# Designing a minibinder against a 4Fe-4S Mo/W bis-MGD-type domain-containing protein

The target is a 4Fe-4S Mo/W bis-MGD-type domain-containing protein from Pseudomonadota, possibly just one domain of it. Its site combines strand residues, including H91, Q92 and H99, with loops carrying R70, R71, P72, W74, H93, R94 and R111.

Target sequence: MKRLIARALRRLGWLRYDLLISPVAQHPGKNAVPPGELWLVIDTGVKKWACMSCPGGCGVQIALSLNPDRRPRWSVETDFWGRPTVSPSIHQHRACSCHFWVKKGVIEWCR

Starting binder, 81 residues: NKKRRDYGFYVITDYGEKLKEYLEKRKEKFPKFKFGVDEDNILMMEPKNEEDLEKMSEEELEEIEEKFYELVKEFFEELKQ

Modelled complex:
Amino acid sequence: MKRLIARALRRLGWLRYDLLISPVAQHPGKNAVPPGELWLVIDTGVKKWACMSCPGGCGVQIALSLNPDRRPRWSVETDFWGRPTVSPSIHQHRACSCHFWVKKGVIEWCR
Amino acid sequence: NKKRRDYGFYVITDYGEKLKEYLEKRKEKFPKFKFGVDEDNILMMEPKNEEDLEKMSEEELEEIEEKFYELVKEFFEELKQ
């Protein structure tokens, strides 16, 4: 319900985002996460991973550990519409080089 | 209870160990930070202790971030050669 409303509001120009959260029960396979989505892996109520396709278009799946007892770790907050905010920034240098923040579902590029 | 951390500097790469070696040779630029690499080769630069992070101004953190990512860029440029 909220997801459909968020998409309608975006088409009207009333809500801005590049990403919406999709909760999933299992870590996705290679390149399974479609553009425009951040998959939040939740096992028994515990957030474990945030996975997304590289927004630079290189096709690399980025997987961020949310485990508070390990390093490195990220945090993901979700607003009413399902737009993620991720901290800290994401810097990936594998198939491409990209560095960005995710704030209320919007990709904010660094550099 | 350690649920939140907003002030680590991470580089997701396949060259984490080599990047760590590169940064260690220049560690005087980051006297309050330590470097690490996890089992997935992700390079981490983190405060030596949380108290140091709390004492840093926003401007100071921005300068450290700029220096860090400039060195990371230099490392990868040298790797291509």
């Amino acid at each position: 319900m909220k997801r459909l409303i968020a998409r309608a509001l975006r088409r009207l120009g009333w809500l801005r985002y590049d990403l919406l959260i999709s909760p999933v029960a299992q870590h996705p396979g290679k390149n399974a996460v479609p553009p425009g989505e951040l998959w939040l892996v939740i096992d028994t109520g515990v957030k474990k991973w945030a996975c997304m396709s590289c927004p630079g278009g290189c096709g690399v799946q980025i997987a961020l550990s949310l485990n508070p007892d390990r390093r490195p770790r990220w945090s993901v907050e979700t607003d009413f519409w399902g737009r993620p905010t991720v901290s800290p920034s994401i810097h990936q240098h594998r198939a491409c080089s990209c560095h960005f923040w995710v704030k209320k579902g919007v990709i904010e590029w660094c550099r | 209870n350690k649920k939140r951390r907003d002030y680590g500097f991470y580089v997701i790469t396949d060259y984490g160990e080599k990047l760590k070696e590169y940064l260690e040779k220049r560690k005087e630029k980051f006297p309050k930070f330590k470097f690490g690499v996890d089992e997935d080769n992700i390079l981490m630069m983190e405060p030596k202790n949380e108290e140091d992070l709390e004492k840093m101004s926003e401007e100071e953190l921005e300068e450290i971030e700029e220096k860090f990512y400039e060195l990371v860029k230099e490392f990868f440029e040298e790797l291509k050669q």

All structures and outcomes here come from prediction, with no affinity measured. Substitutions always refer to the binder, and each design builds on, and is compared with, the best design so far.

## The third helix and its partners

The first design is M44L/K73W/F76Q. Binder M44 rests on target R71 and P72, K73 lies near the like-charged target R111, and F76 covers target H93. This combination underperforms in silico and yields no reliable pose. Replacing an aromatic ring with glutamine may cost packing, but the three effects cannot be separated.

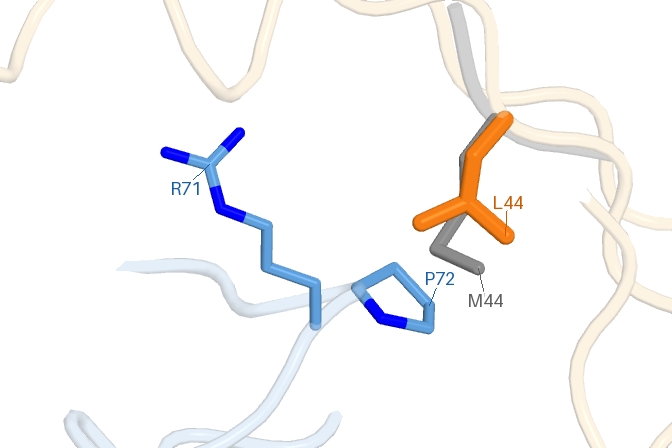
M44L beside target R71 and P72, with the old side chain gray, the new one orange and target residues blue. Here and below, any dashes link polar atoms that lie close in one sampled model; the text goes by what most predictions agree on, which may be fewer bonds.

R5Y/K73S/F76Y revisits two of these positions and changes R5, which grazes target S87. Predicted binding is essentially unchanged. Y76 still covers target H93, Y5 and S73 find no lasting partner, and binder T13 loses its hydrogen bond to the H93 backbone. Removing the charge at 73 brings no net gain here.

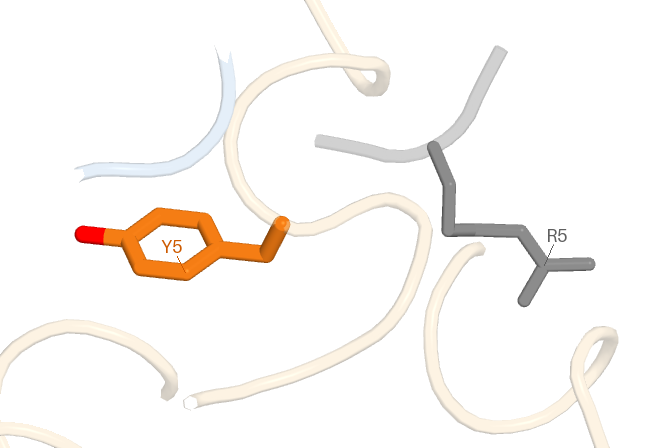
R5Y, with the old binder laid onto the new pose and no target residue close enough to draw.

In T13W/Y69H, the original T13 packs against target H93 and hydrogen-bonds to its backbone, while Y69 lies on target H91 and H99. The pair is predicted to diminish binding sharply. No dependable pose emerges, so contacts cannot explain the loss.

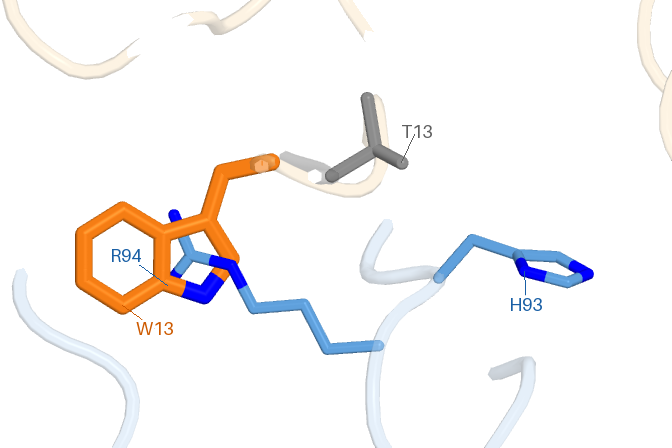
T13W laid onto the earlier pose, near target H93 and R94.

R5T/D40H/Y69H combines the same helix substitution with changes to R5, at the edge by target S87, and D40, whose backbone hydrogen-bonds to target R94. It outperforms in silico and becomes the best design so far. H40 keeps the backbone bond, and T5 brushes target R73. H69 retains its packing and adds a hydrogen bond to target H91, while binder K73 gains one to the target R111 backbone. These bonds may explain the gain, though no substitution is tested alone.

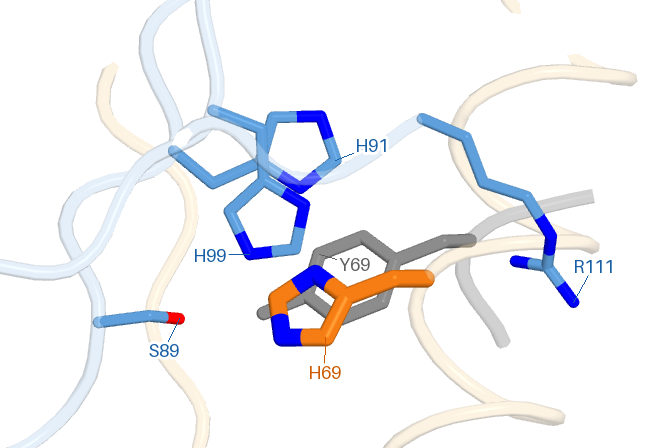
Y69H among target S89, H91, H99 and R111.

## The central strands and flanking loops

E46K/E66D reverses the charge of E46, which forms a salt bridge with target R71, and shortens E66, which has no regular partner. The design performs about as before in silico. Neither new residue holds a contact, and binder I12 and H40 lose theirs with target R94. This salt bridge appears dispensable.

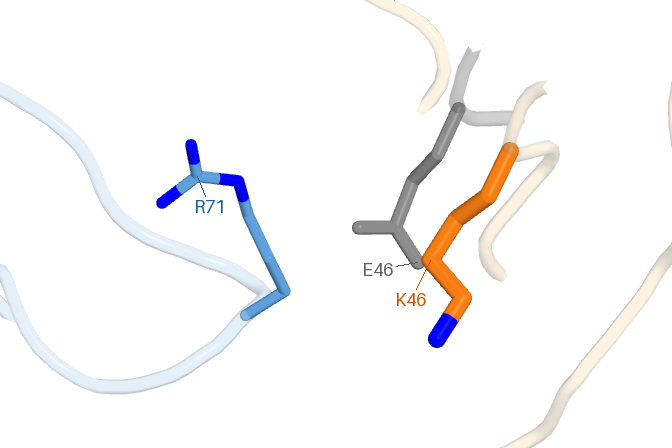
E46K next to target R71.

Next comes Y7H/T13W/M44I. The backbone of Y7 hydrogen-bonds to target R71, T13 sits on target H93, and M44 spans target R71 and P72. Together the substitutions are predicted to diminish binding greatly. The binder cannot be placed with confidence, leaving the cause open.

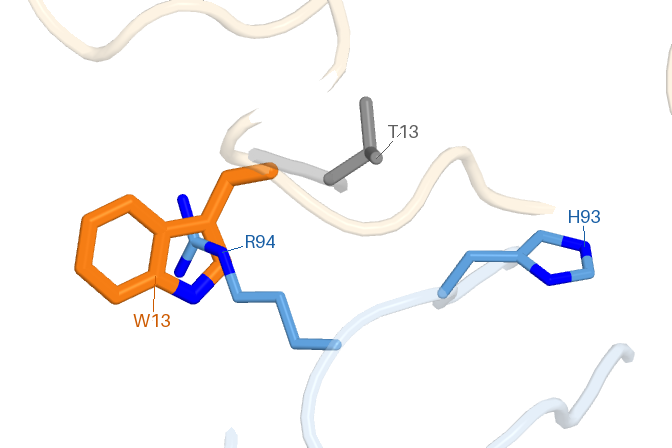
T13W superimposed on the earlier pose, with target H93 and R94.

K3N/T13W/M44I repeats the changes beside target H93 and P72, this time with one at K3, which makes no stable contact. It also underperforms badly in silico, without a reliable pose. W13 is common to three such results, but always accompanies other substitutions.

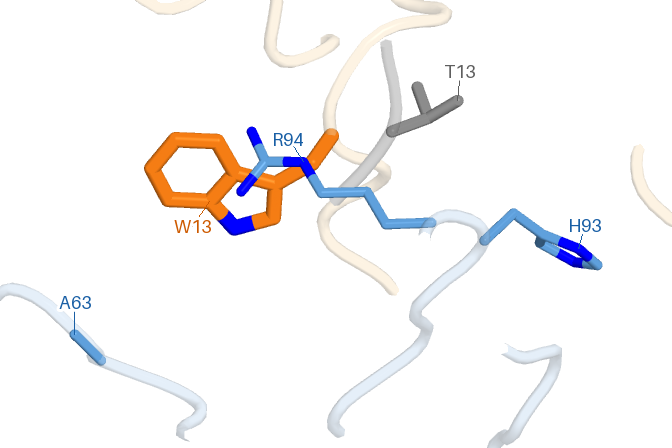
T13W overlaid on the earlier pose, beside target A63, H93 and R94.

T5Y/I12W/E65L reaches the center of the interface. I12 packs against target W74, Q92 and R94, and pairs backbone to backbone with H91 and H93. T5 skims target R73, and E65 leans on target W101. The design is predicted to diminish binding.

W12 keeps the backbone pairing but trades target W74 for I62 and A63. Y5 settles on target R73, L65 loses its contact, and binder P47 reaches target R71. Binder D14 loses its salt bridge to target R94, and H40 its backbone bond, suggesting that the large ring disturbs this region.

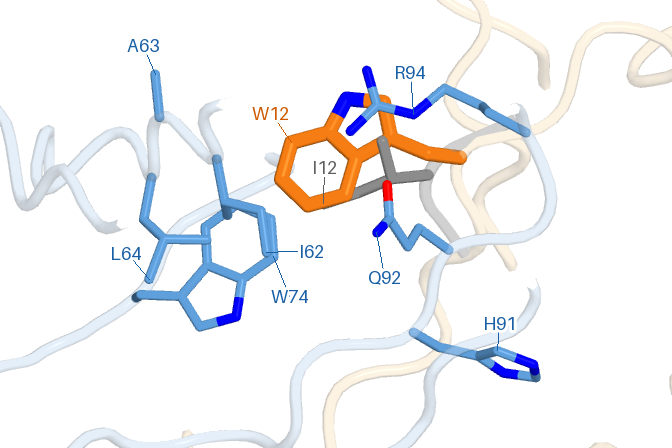
I12W amid target I62, A63, L64, W74, H91, Q92 and R94.

## Around the target's histidines and arginines

E66D/H69Y shortens the unengaged E66 and restores tyrosine where H69 hydrogen-bonds to target H91. It underperforms in silico. D66 gains a salt bridge with target R111 and Y69 still packs, but the hydrogen bonds from binder positions 40, 69 and 73 disappear. Since E66D was part of a neutral design, tyrosine is the likelier cause.

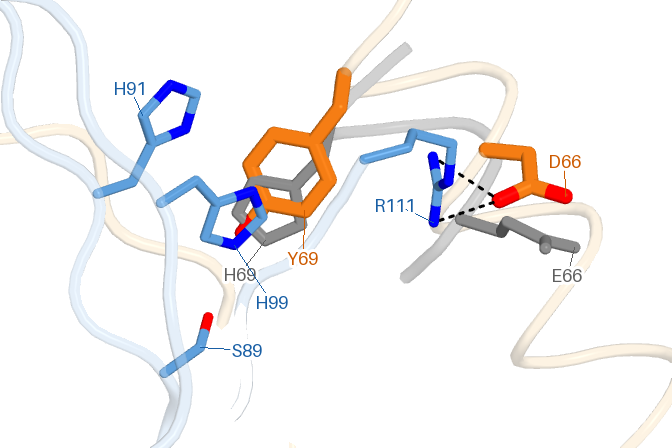
H69Y and E66D with target S89, H91, H99 and R111.

I12D/D14S/E39K changes the central I12, by target W74, along with D14 and E39, which form salt bridges with target R94 and R70 respectively. Predicted binding is greatly diminished, and no trustworthy pose remains. Putting a charge into a packed site while removing acidic partners for the arginines is plausibly costly.

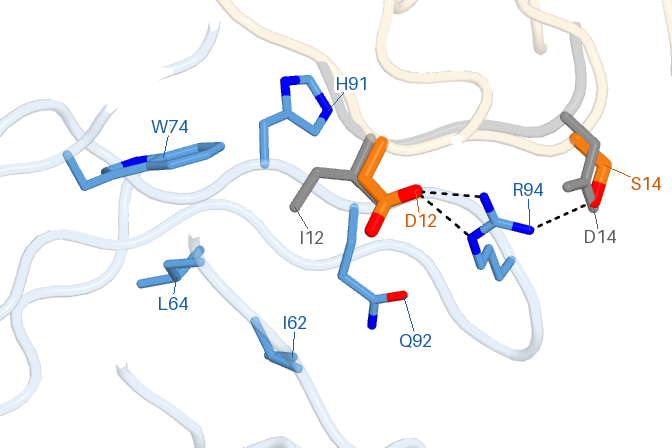
I12D and D14S near target I62, L64, W74, H91, Q92 and R94.

In Y7H/Y15E/M44I, Y7 and M44 both start in contact with target R71, while Y15 has no consistent partner. This set is predicted to boost binding and is carried forward. H7 only grazes target R71, I44 preserves the packing on R71 and P72, and binder Y10 now reaches R71 too. E15 makes no lasting contact, although its charge may suit this arginine-rich surface. The contacts do not clearly explain the gain.

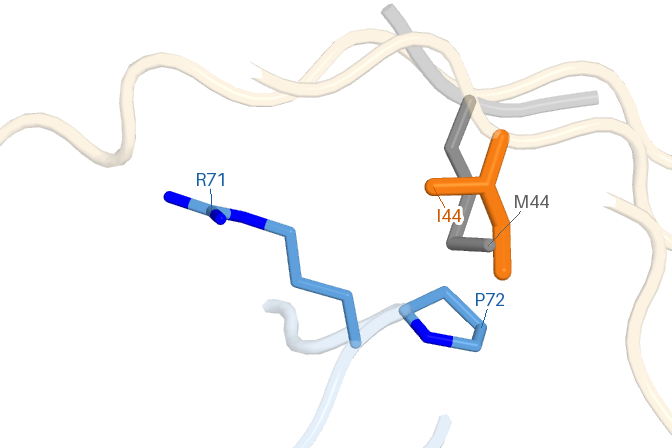
M44I against target R71 and P72.

D38V/F76W alters D38, on target P72, and F76, on target H93. The result underperforms in silico. Both replacements keep their partners, but binder T13 stops packing on target H93, H40 loses its bond to target R94, and I44 leaves target R71. The bulkier tryptophan or the lost negative charge may shift the fit.

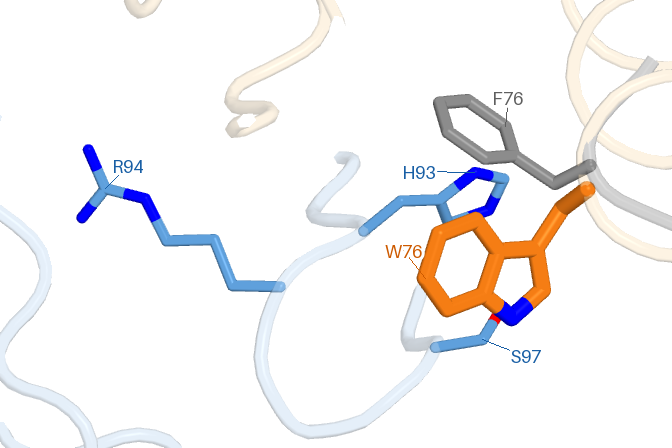
F76W beside target H93, R94 and S97.

## The target's R70 to P72 loop

G8Y/I44F/E50Y introduces three aromatic rings. G8 lightly touches target R71 and P88, I44 packs on target R71 and P72, and E50 forms a salt bridge with R71. The design underperforms by a wide margin in silico. Y8 packs on target R71 and Y50 hydrogen-bonds to it, but the salt bridge is gone, and F44 and Y10 no longer reach that arginine. Crowding and weaker charge pairing are both plausible causes.

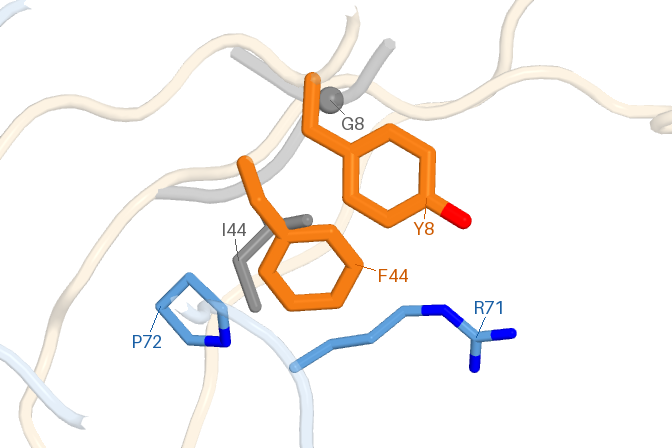
I44F and G8Y around target R71 and P72.

D38K/E50Q/F76M changes the residues meeting target P72, R71 and H93, respectively. It is predicted to diminish binding severely. K38 and M76 still pack, and binder V11 gains contact with target H91. However, Q50 hardly reaches target R71, and D14's packing and H40's bond with target R94 are lost. A more positive binder probably suits these arginines poorly.

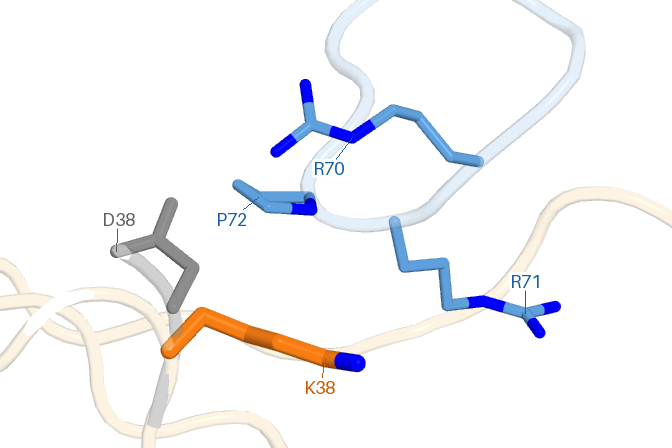
D38K near target R70, R71 and P72.

## The helix face and first strand

E65A/H69I/K73R replaces E65, which skims target S89 and W101, H69, bonded to target H91, and K73, bonded to the target R111 backbone. Predicted binding holds level. A65 makes no steady contact, I69 touches only target H99, and binder R73 keeps the backbone bond. Some contacts with target H93 and R94 fade, but new packing by binder H7 on target W101 and V11 on target H91 may compensate. The hydrogen bond at 69 therefore seems replaceable.

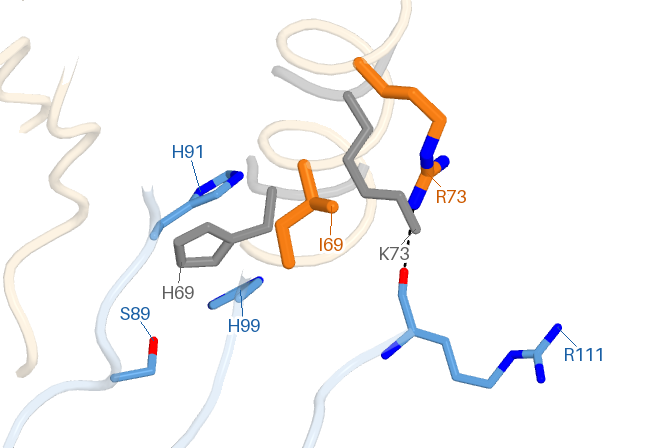
H69I and K73R among target S89, H91, H99 and R111.

K3N/T13W changes the unengaged K3 and also T13, which packs on target H93, hydrogen-bonds to its backbone and uses its own backbone to bond to target R94. The pair outperforms in silico and is kept. N3 stays unengaged and W13 preserves these interactions, so the contacts leave the gain unexplained. Every earlier W13 design still had Y15, which hints that E15 helps accommodate tryptophan, though other positions differ too.

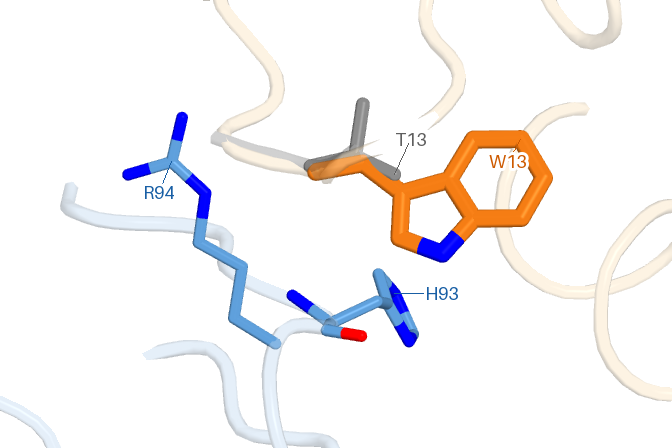
T13W against target H93 and R94.

Y10F/I12M modifies the first strand. Y10 packs on target R71, P72, W74 and P88 and hydrogen-bonds to the target R73 backbone, while I12 anchors the pairing with target H91 and H93. These conservative substitutions are predicted to diminish binding drastically, with no credible pose. The missing hydroxyl or the loss of a branched, strand-favoring residue could be responsible.

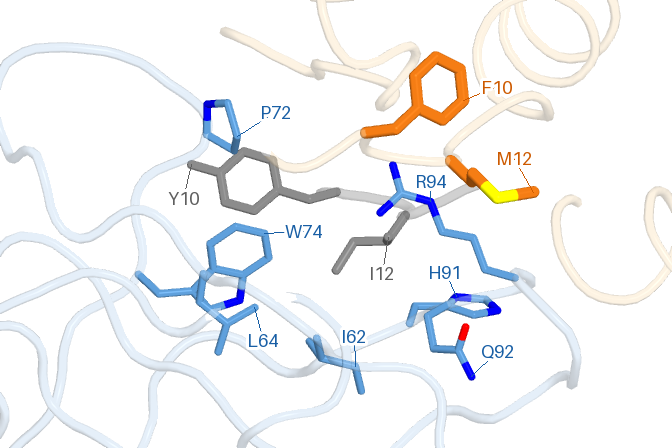
I12M and Y10F laid onto the earlier pose, with target I62, L64, P72, W74, H91, Q92 and R94.

## What this target wants from a binder

The best design overall carries K3N/R5T/Y7H/T13W/Y15E/D40H/M44I/Y69H. In silico it far outperforms the start, and its interface is predicted with confidence.

Final sequence: NKNRTDHGFYVIWDEGEKLKEYLEKRKEKFPKFKFGVDEHNILIMEPKNEEDLEKMSEEELEEIEEKFHELVKEFFEELKQ

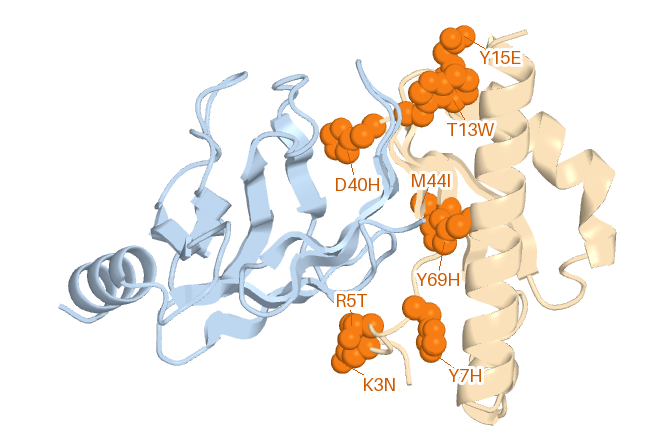
The final complex, with the target pale blue, the binder pale orange and side chains that differ from the start as orange spheres.

The predictions favor a binder strand paired with target H91 and H93, with tyrosine at 10 and isoleucine at 12 packing on target W74. They favor compact hydrophobic residues, I42 and I44, over target P72, and acidic D14, E39 and E50 facing target R94, R70 and R71. The acid at 46 appears less important.

On the binder's helix, histidine at 69 suits target H91 and H99, though isoleucine is tolerated in one combination. Phenylalanine at 76 suits target H93, with tyrosine tolerated as well. Tryptophan at 13 is favored only in the final background.

The predictions argue against replacing I12, crowding target R71 with aromatic rings, and removing several acidic residues together. Because these substitutions were tested in groups, each preference is best rechecked whenever its neighbors change.